The target is an HTH hxlR-type domain-containing protein.

Target sequence: MARARASAPSDRFCPVLDAIGVLQGKWTMQIVHALMDGPMGFNELARAIGGCNPSTLAQRLETLVGLDLLARRVEASSPPRTLYSLTAAGAALQPVVAAIDDWGRRHLRRERVQAVRRAATRARESRTGR

Starting binder: MTEDERLARILFGRARRLYEALKKKDPEKAERFARFAKKQLEFQKDDLLAAKTLDAMAKSLYSQ

This is the structural model for those sequences.
Amino acid sequence: MARARASAPSDRFCPVLDAIGVLQGKWTMQIVHALMDGPMGFNELARAIGGCNPSTLAQRLETLVGLDLLARRVEASSPPRTLYSLTAAGAALQPVVAAIDDWGRRHLRRERVQAVRRAATRARESRTGR
Amino acid sequence: MTEDERLARILFGRARRLYEALKKKDPEKAERFARFAKKQLEFQKDDLLAAKTLDAMAKSLYSQ
Repeated sequence: MARARASAPSDRFCPVLDAIGVLQGKWTMQIVHALMDGPMGFNELARAIGGCNPSTLAQRLETLVGLDLLARRVEASSPPRTLYSLTAAGAALQPVVAAIDDWGRRHLRRERVQAVRRAATRARESRTGR
Repeated sequence: MTEDERLARILFGRARRLYEALKKKDPEKAERFARFAKKQLEFQKDDLLAAKTLDAMAKSLYSQ
């Protein structure tokens, strides 16, 4: 079903559903937020986000470059390193990031959020037989 | 002059005007934009792509 739907060149896409699919990817909003201060290398991004698996971060960056939300450039340094920056489309996400931040500050109760996080951590640990 | 060069000049001009207005509205955000713009111009060598990115960021910061 979903596979066939995306292949039709004349189909009108649904921007909201496509945007949700992009934004719900792990680390996506954190990456965009970090790059609002300018280009960063991979290790800089990893430090800014914190707690991310390097292979997951690399995969996400590749996806966002493929969607034209980020641009990638190899910096001629010693040693060479890859820099990432926002494109115009990526920069246009700034109001979305700000709205999510504002909504969270106004409407999420810290104790409930932290309880949900602790439960999610326990569930992951129990799947490994720990 | 190519169409891309003309559009780049228009977009750089609009970003600059938004930046000047932002300095009056919210100096902290204006300084953030200036730091972003400096780094973006070092990063992106294609003038049109740089202009589009700066215009988008300036509009985003101004409208908040």

Every structure and every verdict on binding here comes from computation, not measurement.

Q: In the binder's second helix, Q40 hydrogen-bonds to S85 on a target strand. Is predicted binding diminished in the Q40→K design?

A: Yes, diminished, so the starting design remains the baseline. The variant has no reliable modelled placement. Lysine probably brings a charge that this spot beside the strand cannot easily accommodate.

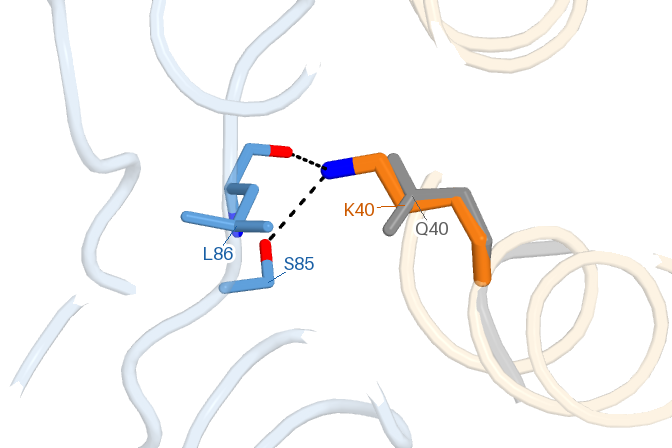
Q40→K near target S85 and L86, with the old side chain gray, the new one orange and target residues blue. Each close-up shows one of several predicted models, with close polar atoms joined by dashes; a bond that most other predictions lack is treated as absent in the text.

Q: Binder K39 rests on the target's G38 and P39, while T53, in the third helix, lies against target T87 and hydrogen-bonds to the A88 backbone. Do K39→F and T53→L together raise predicted binding?

A: They don't; they lower it, and both are dropped. No dependable pose emerges. Each puts a hydrophobic side chain in place of a polar one, and leucine lacks threonine's hydroxyl, but either mutation could be responsible.

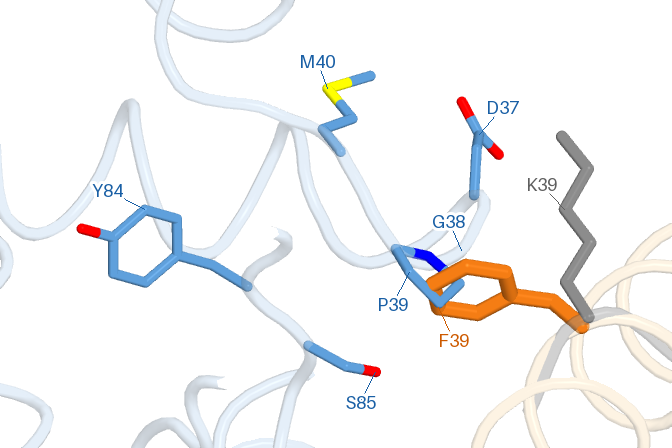
K39→F overlaid on the earlier pose, near target G38, P39 and their neighbours.

Q: K52, in the binder's third helix, only grazes target A88. Is the K52→R design expected to bind more tightly than the baseline?

A: No, predicted binding is essentially unchanged, and K52 stays. Arginine also just brushes A88, so this looks like an exchange of similar charges at the rim.

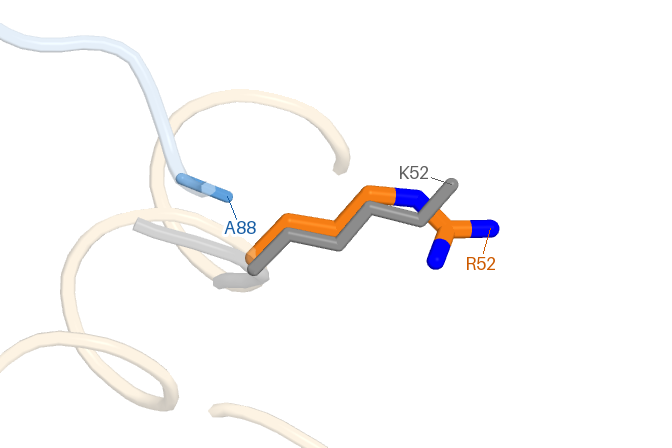
K52→R beside target A88.

Q: Binder L22, in the first helix, has no lasting contact with the target, whereas M57, in the third, packs against target M36 and A91. Do L22→G and M57→Y compromise predicted recognition?

A: No, it is about the same, and neither is kept. G22 stays clear of the target. Y57 retains the packing and adds a hydrogen bond to the M36 backbone. That bond may be worth little, or glycine, which tends to loosen helices, may cancel a gain.

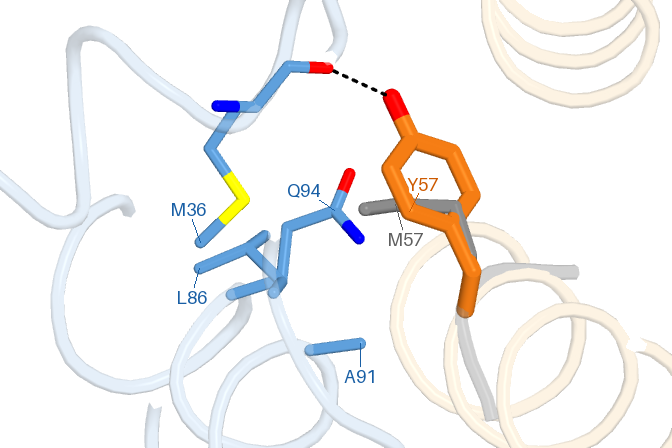
M57→Y among target M36, L86, A91 and Q94.

Q: Binder E42 skims target R73. Next door, F43 spreads over target P39, A71, R73, L83, Y84 and S85, and its backbone hydrogen-bonds to R73. With E42→D and F43→P, would the modelled complex be more or less stable?

A: Less stable, so the baseline stands. The position of the binder becomes uncertain. Proline is the likelier culprit, since it removes a broad side chain and disrupts helical hydrogen bonding, though the two mutations are not separated.

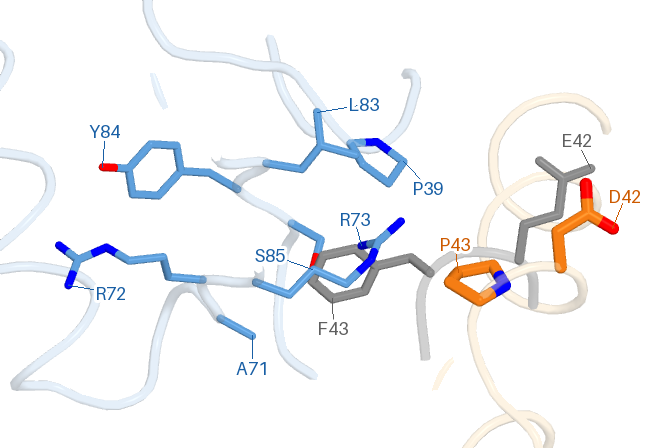
F43→P and E42→D by target P39, A71 to R73 and L83 to S85.

Q: K45, in the loop after the binder's second helix, makes no consistent target contact, and K52 lightly touches target A88. Is predicted binding diminished by K45→E with K52→R?

A: No, it stays about level, and neither is carried forward. E45 leans on target R73 and forms a salt bridge with it, while R52 remains marginal. An exposed charge pair may gain little over the contacts both partners already make with water.

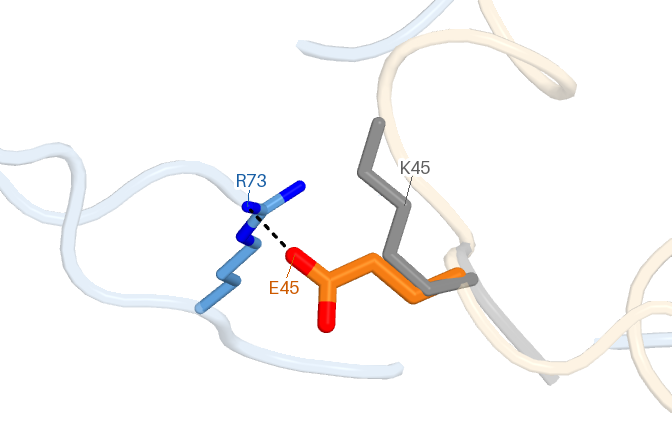
K45→E beside target R73.

Q: A56, in the binder's third helix, sits against A88 in a target helix. Does A56→Q raise predicted binding?

A: It does, and this design becomes the baseline. Q56 keeps the contact with A88 and extends to target A91 and A92. Those small alanines apparently leave room that a longer, helix-friendly side chain can cover.

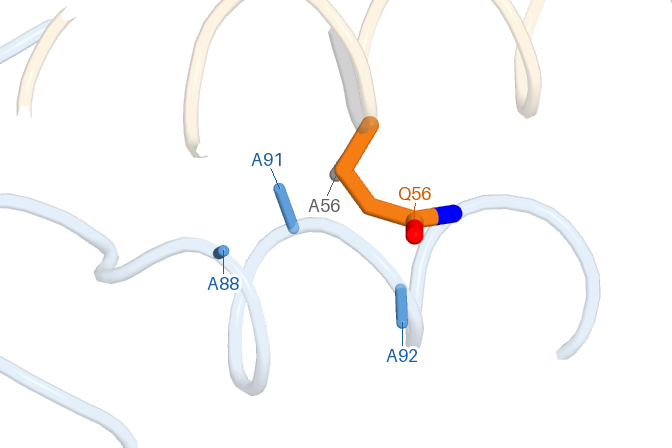
A56→Q against target A88, A91 and A92.

Q: Binder T53 nestles against target T87 and hydrogen-bonds to the A88 backbone. Is the T53→F design expected to bind more tightly than the baseline?

A: No; predicted binding is much weaker, and T53 stays. The model finds no convincing arrangement for the complex. A bulky ring without a hydroxyl probably suits this close approach to the target backbone poorly, which also fits the earlier loss involving leucine here.

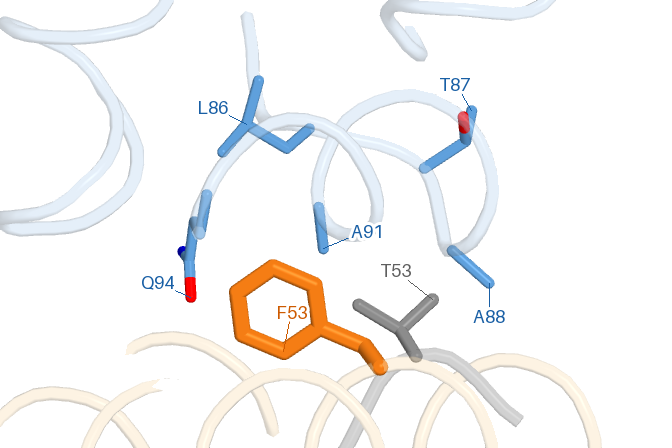
T53→F near target L86, T87, A88, A91 and Q94.

Q: In this baseline, binder F43 covers target P39 and the strand residues A71 to R73 and L83 to S85. Does F43→I compromise predicted recognition?

A: Yes, it does, and the mutation is discarded. No trustworthy pose results. Isoleucine is hydrophobic too, but it is shorter and branches next to the backbone, so it may lack the reach and shape this surface needs.

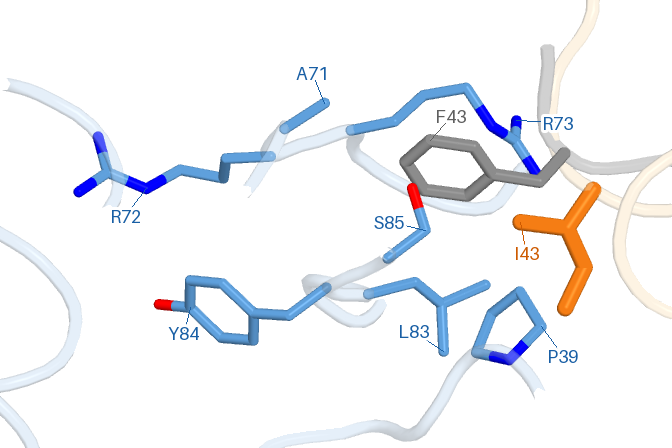
F43→I by target P39, A71 to R73 and L83 to S85.

Q: The binder's loop residue K45 now lies against target R73, positive charge beside positive charge. If K45→W went in, would the modelled complex be more or less stable?

A: More stable, and W45 joins Q56 in the baseline. Tryptophan spreads across target P39, A71 to R73 and L83 to S85, while binder F43 gives up its packing on A71, R73 and Y84. Elsewhere, binder F36 gains contact with target M36, and binder K39 and T53 gain hydrogen bonds to the backbones of target P39 and L86, respectively. Since glutamate also removed the repulsion without an evident benefit, the large ring's coverage is the likelier source of the gain.

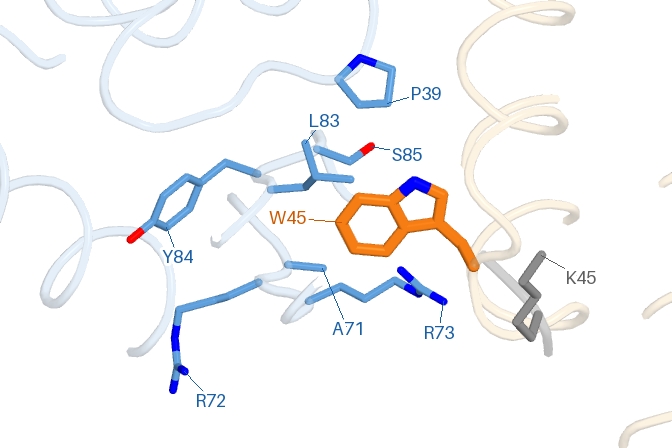
K45→W against target P39, A71 to R73 and L83 to S85.

Q: F36, in the binder's second helix, packs against target M36, G38 and L86. Is predicted binding diminished in the F36→Q design?

A: Yes, greatly diminished, so F36 is retained. The variant cannot be placed with confidence. Glycine has no side chain and so leaves the target backbone open to a flat ring, a fit that a flexible, polar glutamine probably cannot reproduce.

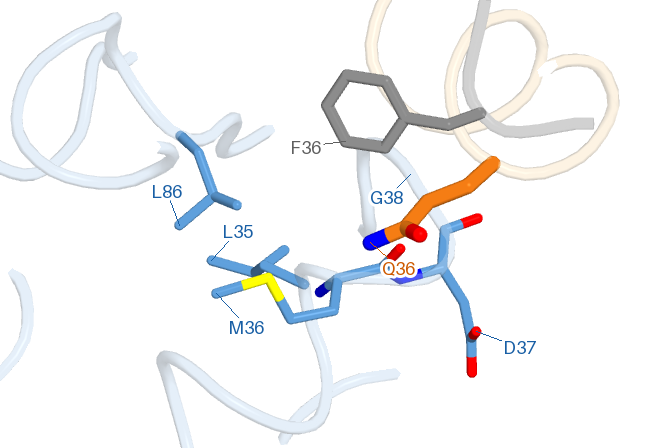
F36→Q overlaid on the earlier pose, near target L35 to G38 and L86.

Q: Binder R35, also in the second helix, has no persistent contact with the target. Does R35→K raise predicted binding?

A: It doesn't; it lowers it, and R35 stays. K35 keeps the positive charge and makes only glancing contact with target D37. The contacts do not explain the loss.

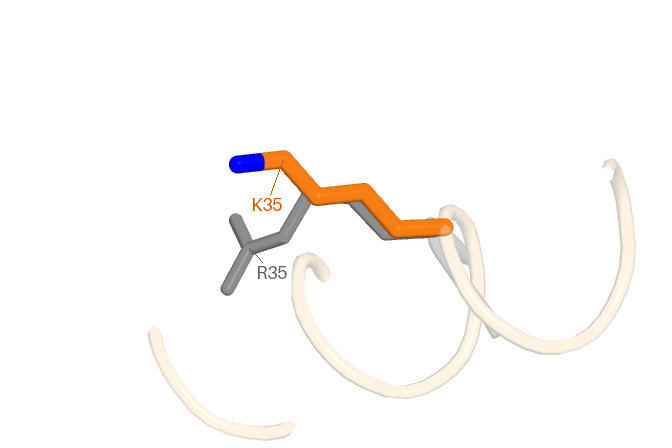
R35→K, with no target residue near enough to be drawn.

Q: Binder K39 lies on the target's G38 and P39 and hydrogen-bonds to the P39 backbone. Binder Q40 touches that same proline and hydrogen-bonds to target S85. Is a design with K39→R and Q40→M expected to bind more tightly than the baseline?

A: Yes, it is predicted to bind more tightly, and both mutations enter the baseline. R39 keeps the G38 contact and the backbone bond, and adds a salt bridge to target E44. Binder M40 packs against P39 and S85 with no hydrogen bond. The new charge pair, the nonpolar packing or both may help. The bond to S85 is evidently dispensable here, which suggests that lysine's earlier trouble at position 40 was its charge.

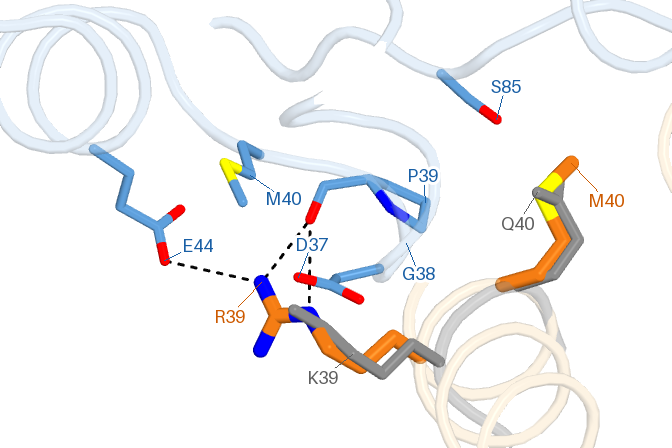
K39→R and Q40→M near target D37 to M40, E44 and S85.

Q: Binder F36 still rests on target M36, G38 and L86, and L49, in the third helix, contacts target A71 and T87. Do F36→L and L49→I compromise predicted recognition?

A: Yes, severely, and both are dropped. No settled pose is found. Both mutations stay hydrophobic, which points to size or shape, but the pair alone cannot tell us at which position.

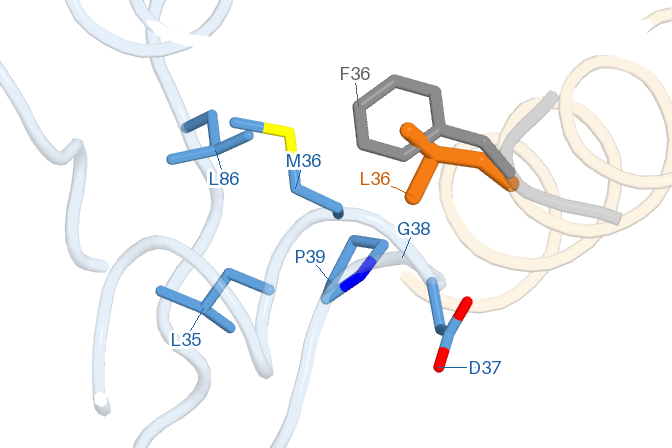
F36→L overlaid on the earlier pose, near target L35 to P39 and L86.

Q: Now leave binder L49 alone and change only the ring lying on target M36, G38 and L86. With F36→L, would the modelled complex be more or less stable?

A: Far less stable, so the baseline keeps F36. The pose is again unreliable. This mutation suffices for a large loss, leaving the effect of L49→I unknown. With glutamine and leucine both faring badly, the site seems to need the ring's broad, flat shape.

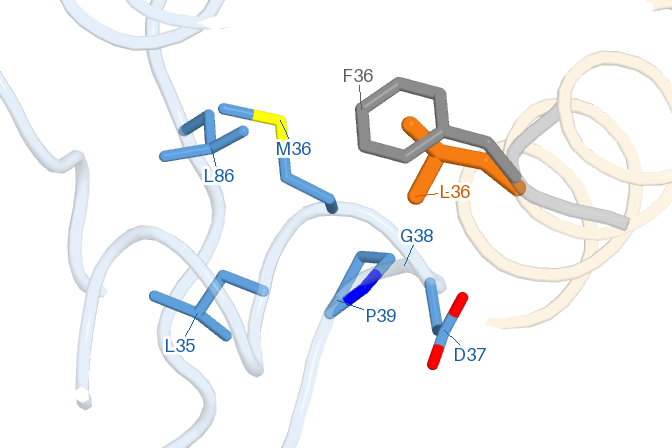
F36→L alone, overlaid on the earlier pose, near target L35 to P39 and L86.

Q: With W45 beside it, binder F43 now touches target P39, E75 and L83, and its backbone hydrogen-bonds to R73. Is predicted binding diminished in the F43→M design?

A: No; it is enhanced, and M43 enters the baseline. Methionine keeps P39 and L83, though the E75 contact and this position's bond to R73 are gone. With tryptophan covering the strands, a flexible, unbranched chain may fit the remaining space better than a second ring. Proline and isoleucine were tried before W45 arrived, so the surroundings differ as well as the side chain.

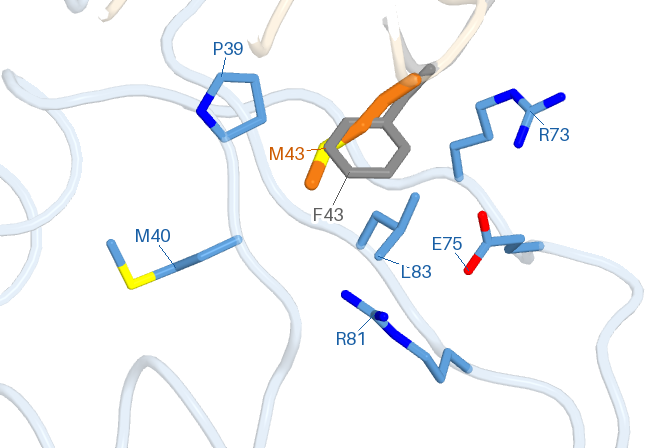
F43→M near target P39, M40, R73, E75, R81 and L83.

Q: Q64, at the binder's C-terminus, only brushes target Q94, P95 and A98. Does Q64→S raise predicted binding?

A: It doesn't; predicted binding is flat, and Q64 stays. S64 hydrogen-bonds to Q94, and binder R35 picks up a salt bridge with target D37. These peripheral contacts are probably too exposed or mobile to add much.

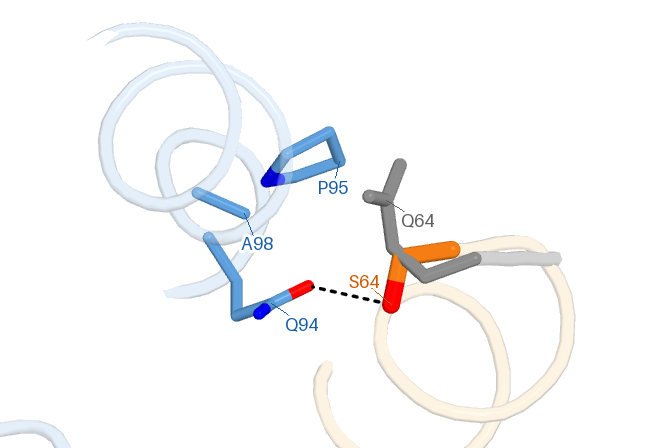
Q64→S near target Q94, P95 and A98.

Q: In the current baseline, binder R35 makes faint contact with target D37. Is the R35→K design expected to bind more tightly here?

A: No, predicted binding is essentially unchanged, and R35 is kept. Lysine's contact with D37 is just as faint. The same mutation cost something in an earlier baseline, so its effect may depend on context, though the contacts do not show how.

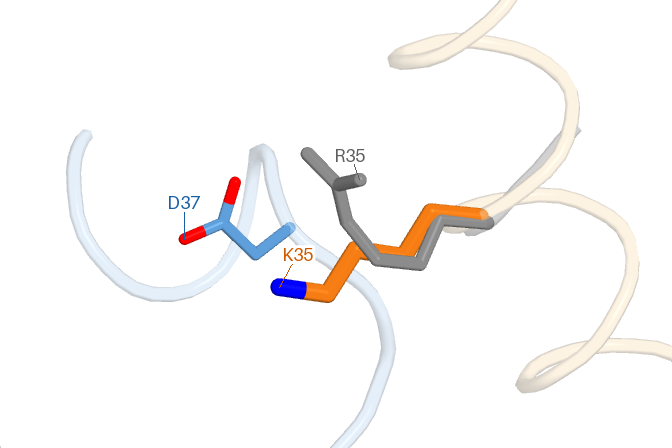
R35→K beside target D37.

The best design overall carries K39→R, Q40→M, F43→M, K45→W and A56→Q. It has a confidently modelled interface and is predicted to bind far better than the starting binder.

Final binder: MTEDERLARILFGRARRLYEALKKKDPEKAERFARFAKRMLEMQWDDLLAAKTLDQMAKSLYSQ

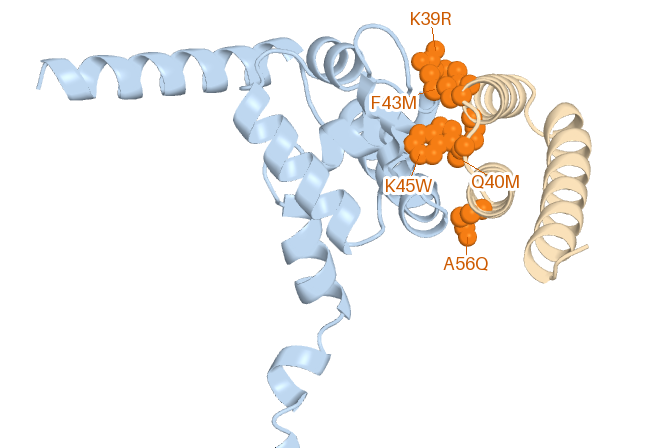
The final complex, with the target pale blue, the binder pale orange and side chains that differ from the start as orange spheres.

For this target, the predictions favor an interface carried by two aromatic binder residues: F36 against target M36, G38 and L86, and W45 across target P39 and the strands around R73 and Y84. Alongside W45, they favor flexible methionine at binder position 43. They also favor R39 and M40 as a pair, the arginine reaching target E44 and the methionine lying on P39 and S85.

On the binder's third helix, they favor small, polar T53 against the target's L86 to A88 backbone, and the longer Q56 over target A88, A91 and A92. Binder R32 pairs with target D37, and L49, M57, S60 and L61 complete the modelled contact, though none of these is tested alone.

The predictions argue against giving up the ring at binder position 36, adding bulk at 53, or placing lysine at 40, and against isoleucine and probably proline at 43. Extra polar contacts around the rim bring little predicted benefit, while side chains that fit and cover the target's surface are the most consistently favored.